Student: The target is an anti-sigma factor antagonist from Micromonospora, or possibly one domain of it: MKVARHAGDDGVVRLALAGELEMATVETLYDTVAEAIAAGRPGRLVIDLAGVTFCDSTGIGALLDARAAANSSGVAFQATNPRGVTRRTMQITGVFEVLTGATAA

The starting binder is a nanobody, numbered sequentially rather than by an antibody scheme: QVQLVESGGGSVQAGGSLRLSCAASGRSIIFRNMAWFRQAPGKERENVAVITAVEGNTYYAESVKGRFTISRDNAKNTVYLQMNSLKPEDTAVYYCAAGPPRGYIVTAESAYDYWGQGTQVTVSS

Computed backbone of the complex, before any changes:
């Protein structure tokens, strides 16, 4: 799994993930999120999931942990662009709205 | 990959206080359970306190409850042990330890991947 980091002048740090998010790869997500929070404590952390091709329950847990750590540090959190299996997994596990900020209709 | 360096040890009279620091480098500790252990001369190393990743829940050995407080400052990548009402039996080398990401909360040494070199605490009567 690869992460591309973009820090704008708007106080938003964006992490674009690519590849699989699962047991063997979640440490990369943890380290990247921790660095983003520590390096300047942005107002908002956005995790772009468009490039994520596979995500299991371990990957979902890591995203929830990232949200919890951001929130406890005063950083707003949002995951964006979940596709295919990743989106489906988030919907089935009931965390789609929590991670993306979408409101149930 | 995580390097841990303890500081703040020293000599103090019984009833005194010390604050130990554990500075981490290499990787962030924000998602790792952190612990303090100690080893008195001629004894096995024992867990003193644990602080969990993310939630920050704390656990203490019975012998230090009410006197010691573990805390963490994720922004400084540092863990602390505030030691109050020190007793001669608290004399030991104190070690900081870091677990794997999302590791279980345990007091066994085998649950911790990274260890500091230790800092000496000496409490005299």
């Amino acid at each position: 799994m690869k992460v591309a980091r973009h820090a704008g002048d708007d106080g938003v740090v964006r992490l674009a993930l690519a590849g699989e998010l699962e047991m063997a790869t979640v440490e990369t997500l943890y380290d990247t999120v921790a660095e983003a929070i520590a390096a300047g404590r942005p107002g908002r952390l956005v995790i772009d999931l468009a490039g994520v091709t596979f995500c299991d329950s371990t990957g979902i847990g890591a995203l929830l942990d990232a949200r919890a750590a951001a929130n406890s540090s005063g950083v707003a959190f949002q995951a964006t662009n979940p596709r295919g299996v990743t989106r489906r997994t988030m919907q089935i596990t009931g965390v789609f709205e929590v991670l993306t900020g979408a409101t149930a209709a | 990959q995580v390097q841990l360096v303890e500081s703040g040890g020293g000599s103090v009279q019984a009833g005194g206080s010390l604050r130990l620091s554990c500075a981490a480098s290499g990787r962030s500790i924000i998602f790792r359970n952190m612990a303090w252990f100690r080893q008195a001369p001629g004894k096995e190393r024992e867990n003193v306190a644990v602080i969990t990743a993310v939630e920050g829940n704390t656990y203490y050995a019975e012998s230090v409850k009410g006197r010691f407080t573990i805390s963490r400052d994720n922004a400084k990548n540092t863990v602390y042990l505030q030691m109050n009402s020190l007793k001669p039996e608290d004399t030991a080398v104190y070690y900081c330890a870091a677990g794997p990401p999302r590791g279980y909360i345990v007091t066994a040494e085998s649950a911790y991947d990274y260890w500091g070199q230790g800092t000496q605490v000496t409490v005299s009567s």

Where do they meet?

Tutor: All the structures and outcomes here come from computation, not from measurement. The site is helical. In the binder's CDR1 loop, Arg27 forms salt bridges with target Glu27 and Asp31, and Arg32 also pairs with that glutamate. Binder Ile30 rests on target Ala34, while binder Phe31 lies among target Tyr30, Val33, Ala34, Asp65, Ala66 and Ala69. From CDR3, Pro101 meets target Glu27 and Tyr30. Each variant is compared with the reference, meaning the best design so far.

Student: What happens with R27H and S28N? Binder Arg27 has those salt bridges, and Ser28 only grazes target Ala34.

Tutor: The predicted effect is negative, and no reliable pose emerges. Histidine is shorter than arginine and mostly neutral, so it probably loses the bridges, though either mutation could be responsible.

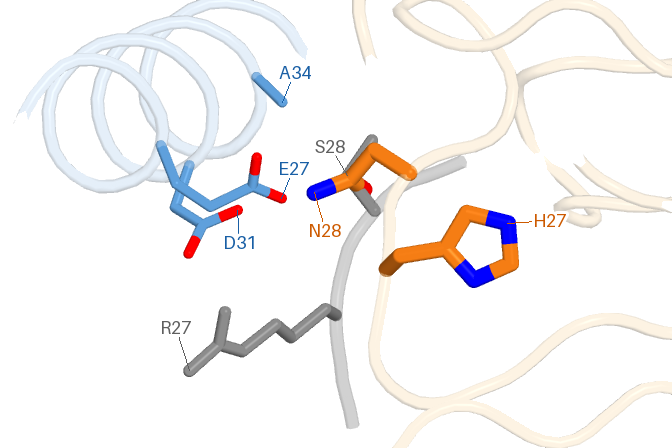
R27H and S28N beside target Glu27, Asp31 and Ala34, with old side chains gray, new ones orange and target residues blue. Each close-up shows one of several predicted models, with close polar atoms joined by dashes; only those that persist from model to model count as bonds in the text.

Student: And I30L, where the isoleucine rests on target Ala34?

Tutor: It outperforms the start in silico and becomes the reference. Leucine touches the same alanine, so the contacts don't explain the gain. Moving the branch away from the backbone may ease the fit.

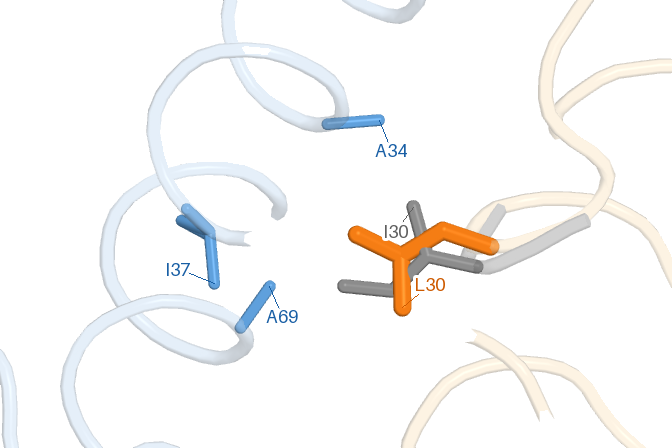
I30L with target Ala34, Ile37 and Ala69.

Student: How about F31L with V54F? Binder Phe31 covers the patch around target Val33 and Ala66, while Val54, in CDR2, brushes target Ala68 and Ala69.

Tutor: The pair is expected to hurt, and the binder's placement is uncertain. Leucine may underfill the patch, or the new ring in CDR2 may crowd the alanines.

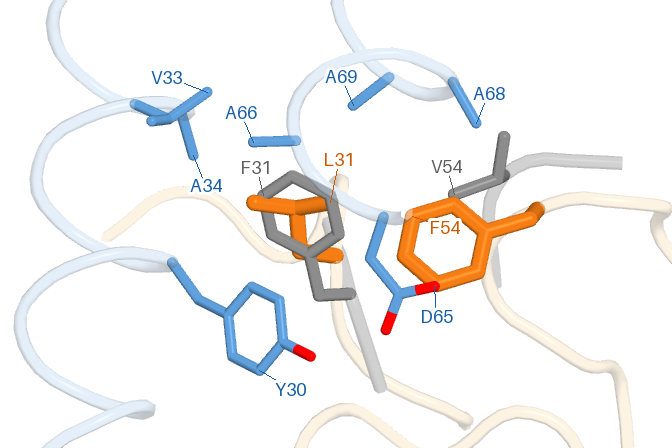
F31L and V54F with target Tyr30, Val33, Ala68 and Ala69.

Student: What about S28P and L30N? Both old residues sit by target Ala34, the leucine more snugly.

Tutor: That variant is inferior by the score and has no dependable pose. Asparagine puts a polar amide at a nonpolar contact, and proline restricts the backbone, so either could disturb CDR1.

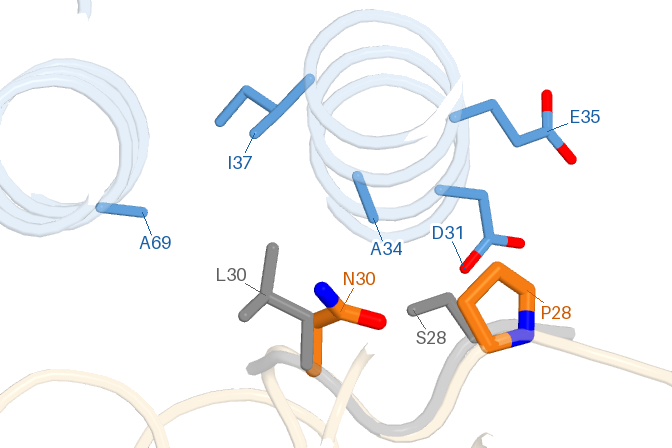
S28P and L30N with target Ala34, Glu35 and Ile37.

Student: Suppose we take R32F and D113K. Binder Arg32 pairs with target Glu27, and Asp113, in CDR3, has no lasting contact.

Tutor: The predicted effect is positive, and both mutations enter the reference. Neither new residue holds a steady contact, but binder Val54 now settles against target Ala68. The Arg32 bridge appears dispensable here. The loops may shift favorably, though neither mutation can be credited alone.

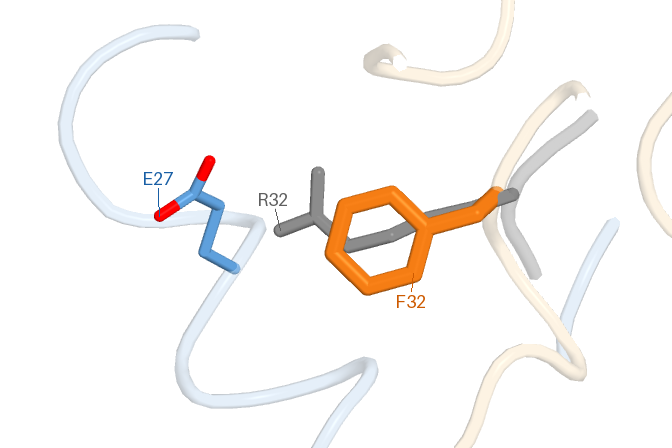
R32F with target Glu27.

Student: Binder Leu30 now lies against target Ala34 and Ala69. What does L30Y do?

Tutor: It underperforms badly in silico, leaving no trustworthy pose. The space beside those alanines probably suits leucine better than a large, rigid ring with a hydroxyl.

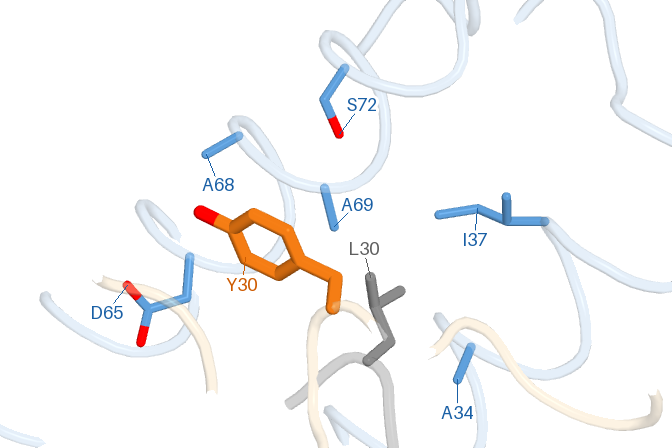
L30Y with target Ala34, Ile37, Ala69 and Ser72.

Student: And S28L, at the serine that grazes target Ala34?

Tutor: It is expected to help, and joins the reference. Binder Leu28 lies against target Ala34 and Glu35. It likely covers the alanine's methyl group and the nonpolar stem of the glutamate, which serine is too short to do.

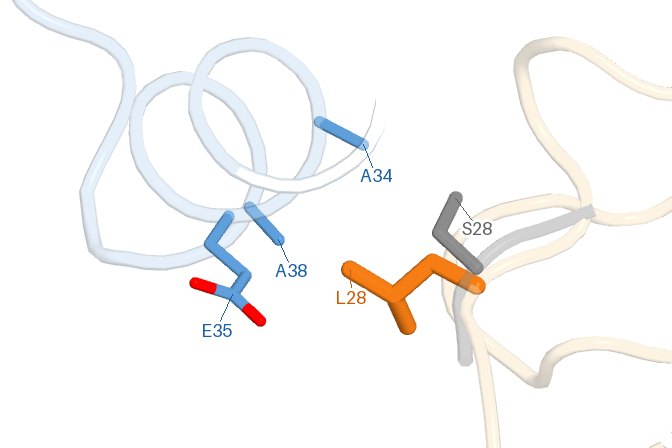
S28L with target Ala34, Glu35 and Ala38.

Student: What about L28Y with F31Q? That replaces the leucine on target Ala34 and Glu35, and the ring on the Val33 patch.

Tutor: The predicted effect is strongly negative, and the pose is unresolved. Polar glutamine is probably a poor match for that largely nonpolar patch, although the bulky tyrosine may contribute.

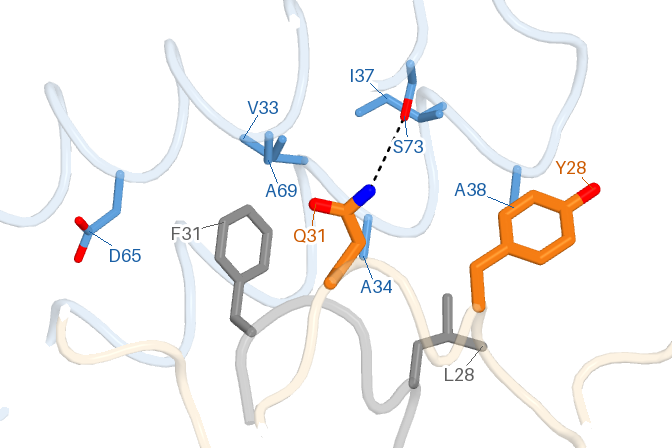
L28Y and F31Q with target Val33, Ala34, Ala38 and Ala69.

Student: And the reversions L28S and K113D? Binder Leu28 covers target Ala34 and Glu35, while Lys113 just reaches target Glu27.

Tutor: Together they are inferior by the score. Serine again only skims target Ala34, and aspartate makes no stable contact. This fits the earlier gain from leucine, but leaves the lysine's own contribution open.

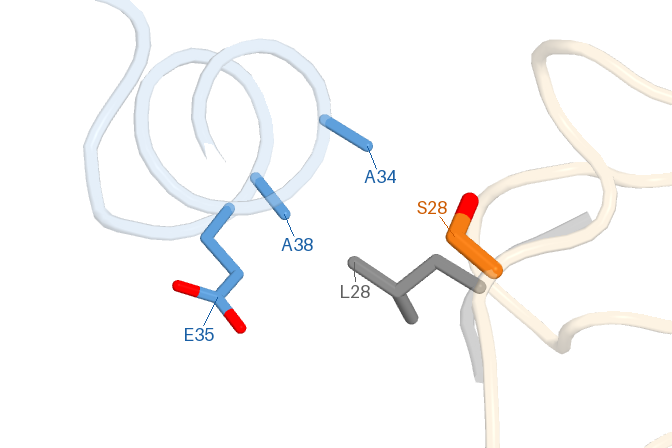
L28S with target Ala34, Glu35 and Ala38.

Student: What about G56N in CDR2 and G103S in CDR3? Neither glycine touches the target consistently.

Tutor: This variant is superior by the score, so the reference takes both. The new residues also lack steady contacts, which leaves the gain unexplained. Replacing glycine can reduce loop flexibility, but that is only a possibility here.

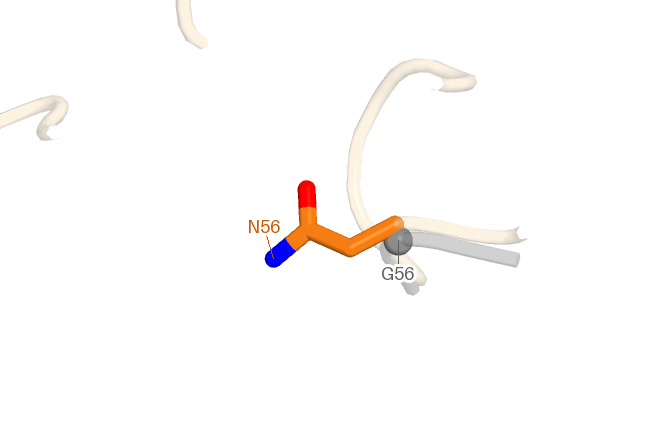
G56N, with no target residue near enough to be drawn.

Student: How does L28V fare, given the leucine's contacts with target Ala34 and Glu35?

Tutor: It is expected to hurt a great deal. Valine keeps target Ala34 but loses Glu35. It is hydrophobic too, only shorter and branched nearer the backbone, which suggests that reach matters at this position.

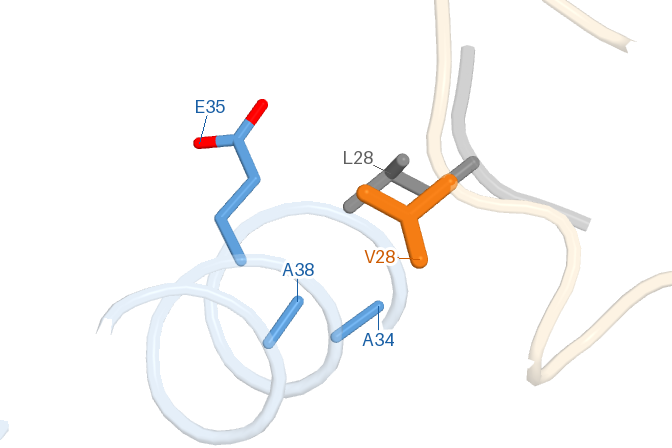
L28V with target Ala34, Glu35 and Ala38.

Student: And L28G with L30F? Both leucines touch target Ala34, the first also meeting Glu35 and the second Ala69.

Tutor: The variant is far inferior by the score and cannot be placed with confidence. Glycine removes one packing side chain, while phenylalanine may overfill the space of the other.

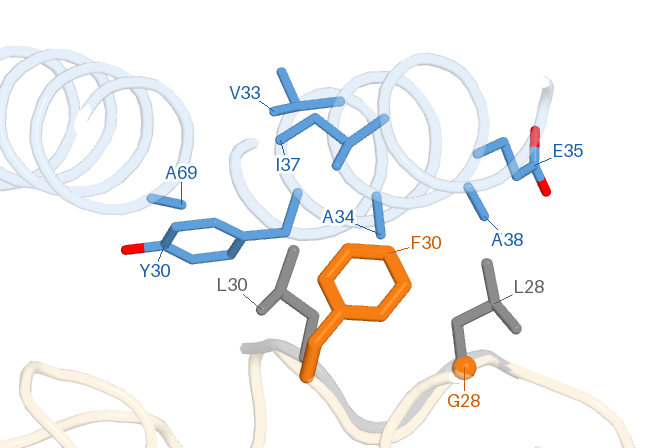
L28G and L30F laid onto the earlier design's pose, with target Ala34, Glu35, Ile37 and Ala69.

Student: What does F31L do alone? The ring touches target Tyr30, Val33, Ala34, Asp65, Ala66 and Ala69.

Tutor: It underperforms by a wide margin in silico. Leucine loses target Asp65 and Ala66 while keeping the rest. Elsewhere, binder Arg102 gains a salt bridge to target Asp65, binder Lys113 gains one to target Glu27, and binder Arg27 presses against target Asp31. These do not compensate, which suggests that the ring's ability to span the whole patch matters more.

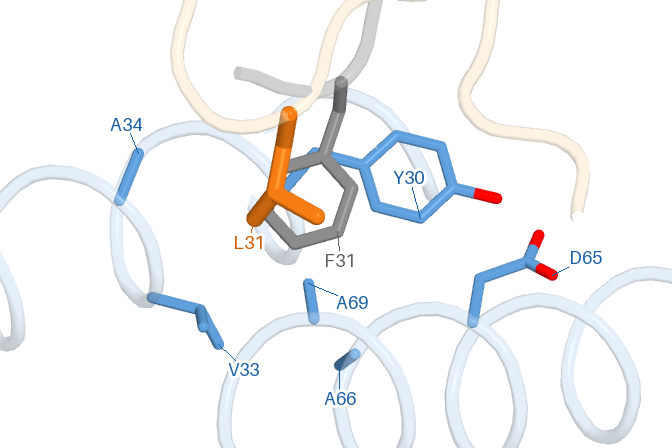
F31L with target Tyr30, Val33, Ala34, Asp65, Ala66 and Ala69.

Student: And L30F alone, replacing the leucine on target Ala34 and Ala69?

Tutor: Its predicted effect is sharply negative, with no credible pose. Phenylalanine lacks tyrosine's hydroxyl, so the ring's size or shape is the likely problem for both.

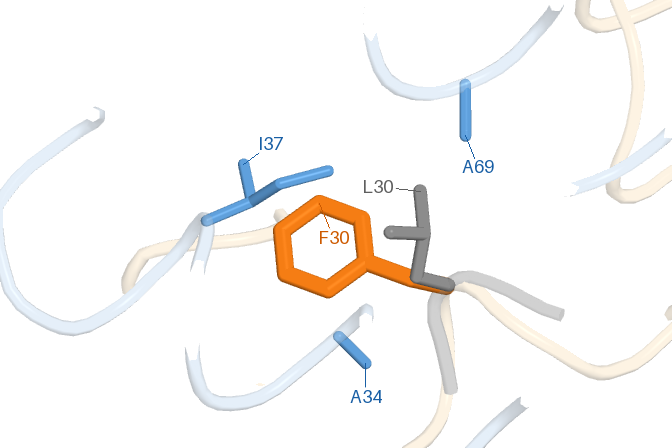
L30F laid onto the earlier design's pose, with target Ala34, Ile37 and Ala69.

Student: What about L30Y in the current reference, where leucine still meets those target alanines?

Tutor: Again it is expected to hurt severely, and the placement is unreliable. The mutations adopted in between apparently make no room for a ring.

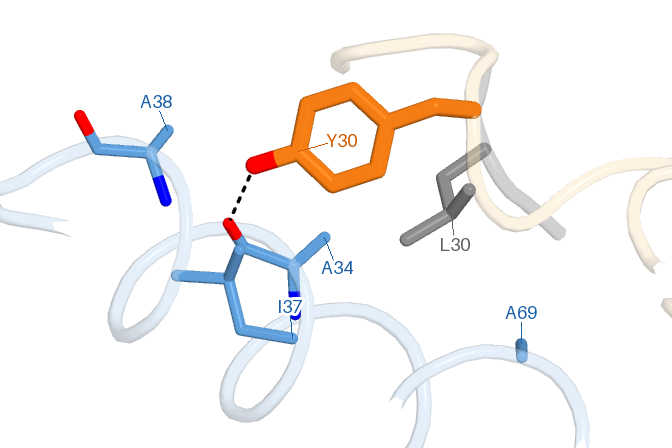
L30Y with target Ala34, Ile37, Ala38 and Ala69.

Student: How about R27W and F31M? The arginine bridges target Glu27 and Asp31, and the phenylalanine spans the Val33 patch.

Tutor: They underperform heavily in silico, without a pose firm enough to read. Tryptophan cannot form salt bridges and methionine lacks a flat ring, so both anchors may be weakened.

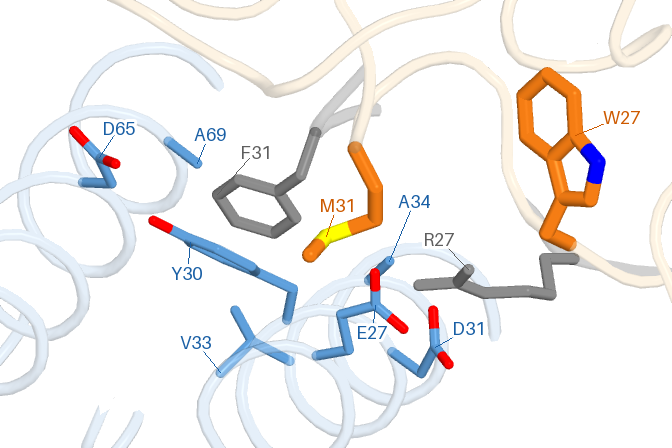
R27W and F31M laid onto the earlier design's pose, with target Glu27, Tyr30, Asp31 and Val33.

Student: And L28D with L30V, at the leucines covering target Ala34, Glu35 and Ala69?

Tutor: By the score this is much inferior, and no clear pose forms. Aspartate may be repelled by target Glu35, and valine may be too short, but their effects cannot be separated.

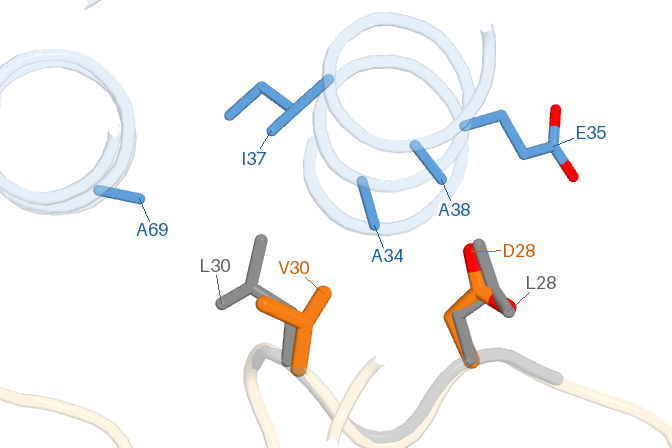
L28D and L30V laid onto the earlier design's pose, with target Ala34, Glu35 and Ala69.

Student: What does R27L do, at the arginine paired with target Glu27 and Asp31?

Tutor: The predicted effect is large and negative, with the binder's position uncertain. This mutation isolates the arginine, and suggests that a long, positive side chain is important opposite those acids.

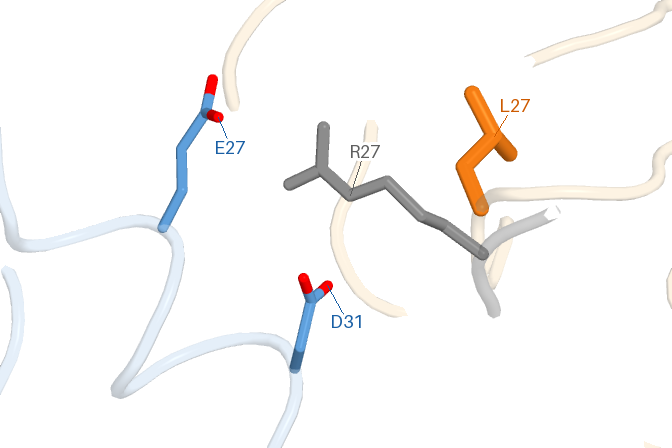
R27L laid onto the earlier design's pose, with target Glu27 and Asp31.

Student: And F31A with P101I? The ring spans its usual patch, and the proline leans on target Tyr30.

Tutor: They are expected to hurt greatly, and yield no convincing pose. Alanine probably leaves most of the patch bare. The proline is never changed alone, so its share is unknown.

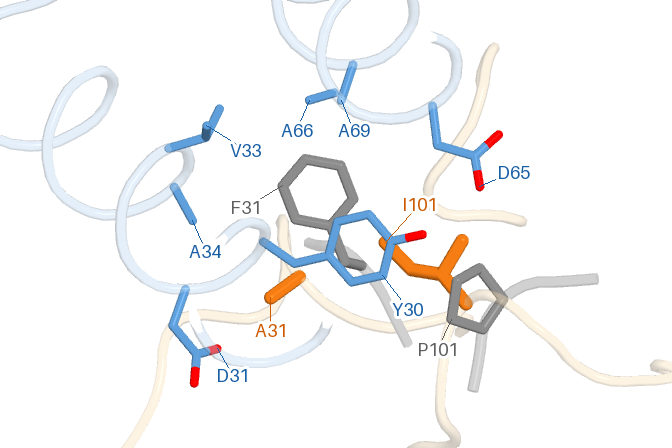
F31A and P101I with target Tyr30, Val33, Ala34 and Ala69.

Student: Which design comes out best overall?

Tutor: The reference carrying S28L, I30L, R32F, G56N, G103S and D113K: QVQLVESGGGSVQAGGSLRLSCAASGRLILFFNMAWFRQAPGKERENVAVITAVENNTYYAESVKGRFTISRDNAKNTVYLQMNSLKPEDTAVYYCAAGPPRSYIVTAESAYKYWGQGTQVTVSS

It far outperforms the start in silico, and its predicted interface is moderately confident.

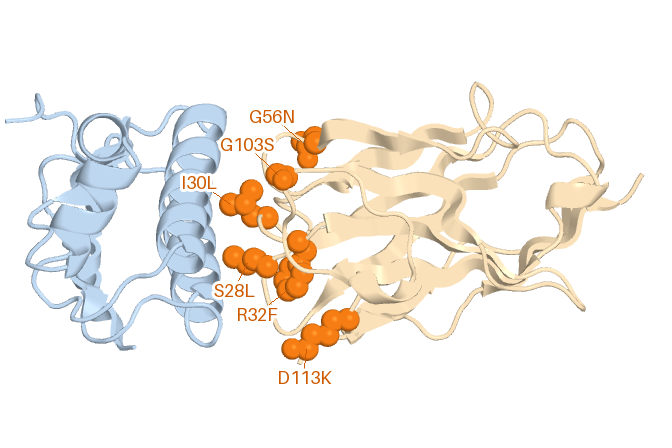
The whole final complex, with the target pale blue, the binder pale orange and side chains that differ from the start as orange spheres.

Student: So what does this target want from a binder?

Tutor: The predictions favor an interface carried by CDR1. They prefer arginine at binder position 27 for target Glu27 and Asp31, and phenylalanine at 31 to stretch from target Tyr30, Val33 and Ala34 across to Asp65, Ala66 and Ala69. Leucine suits binder position 28, where it reaches target Ala34 and Glu35, and position 30, where it fits against target Ala34 and Ala69. Binder Val54 on target Ala68 and Ala69, and binder Pro101 on target Tyr30, complete the interface, though neither is tested alone. R32F with D113K, and G56N with G103S, are favored only as pairs.

On the binder, the predictions argue against losing the positive charge at 27, shortening the side chain at 28, putting an aromatic ring at 30, or giving up the ring at 31.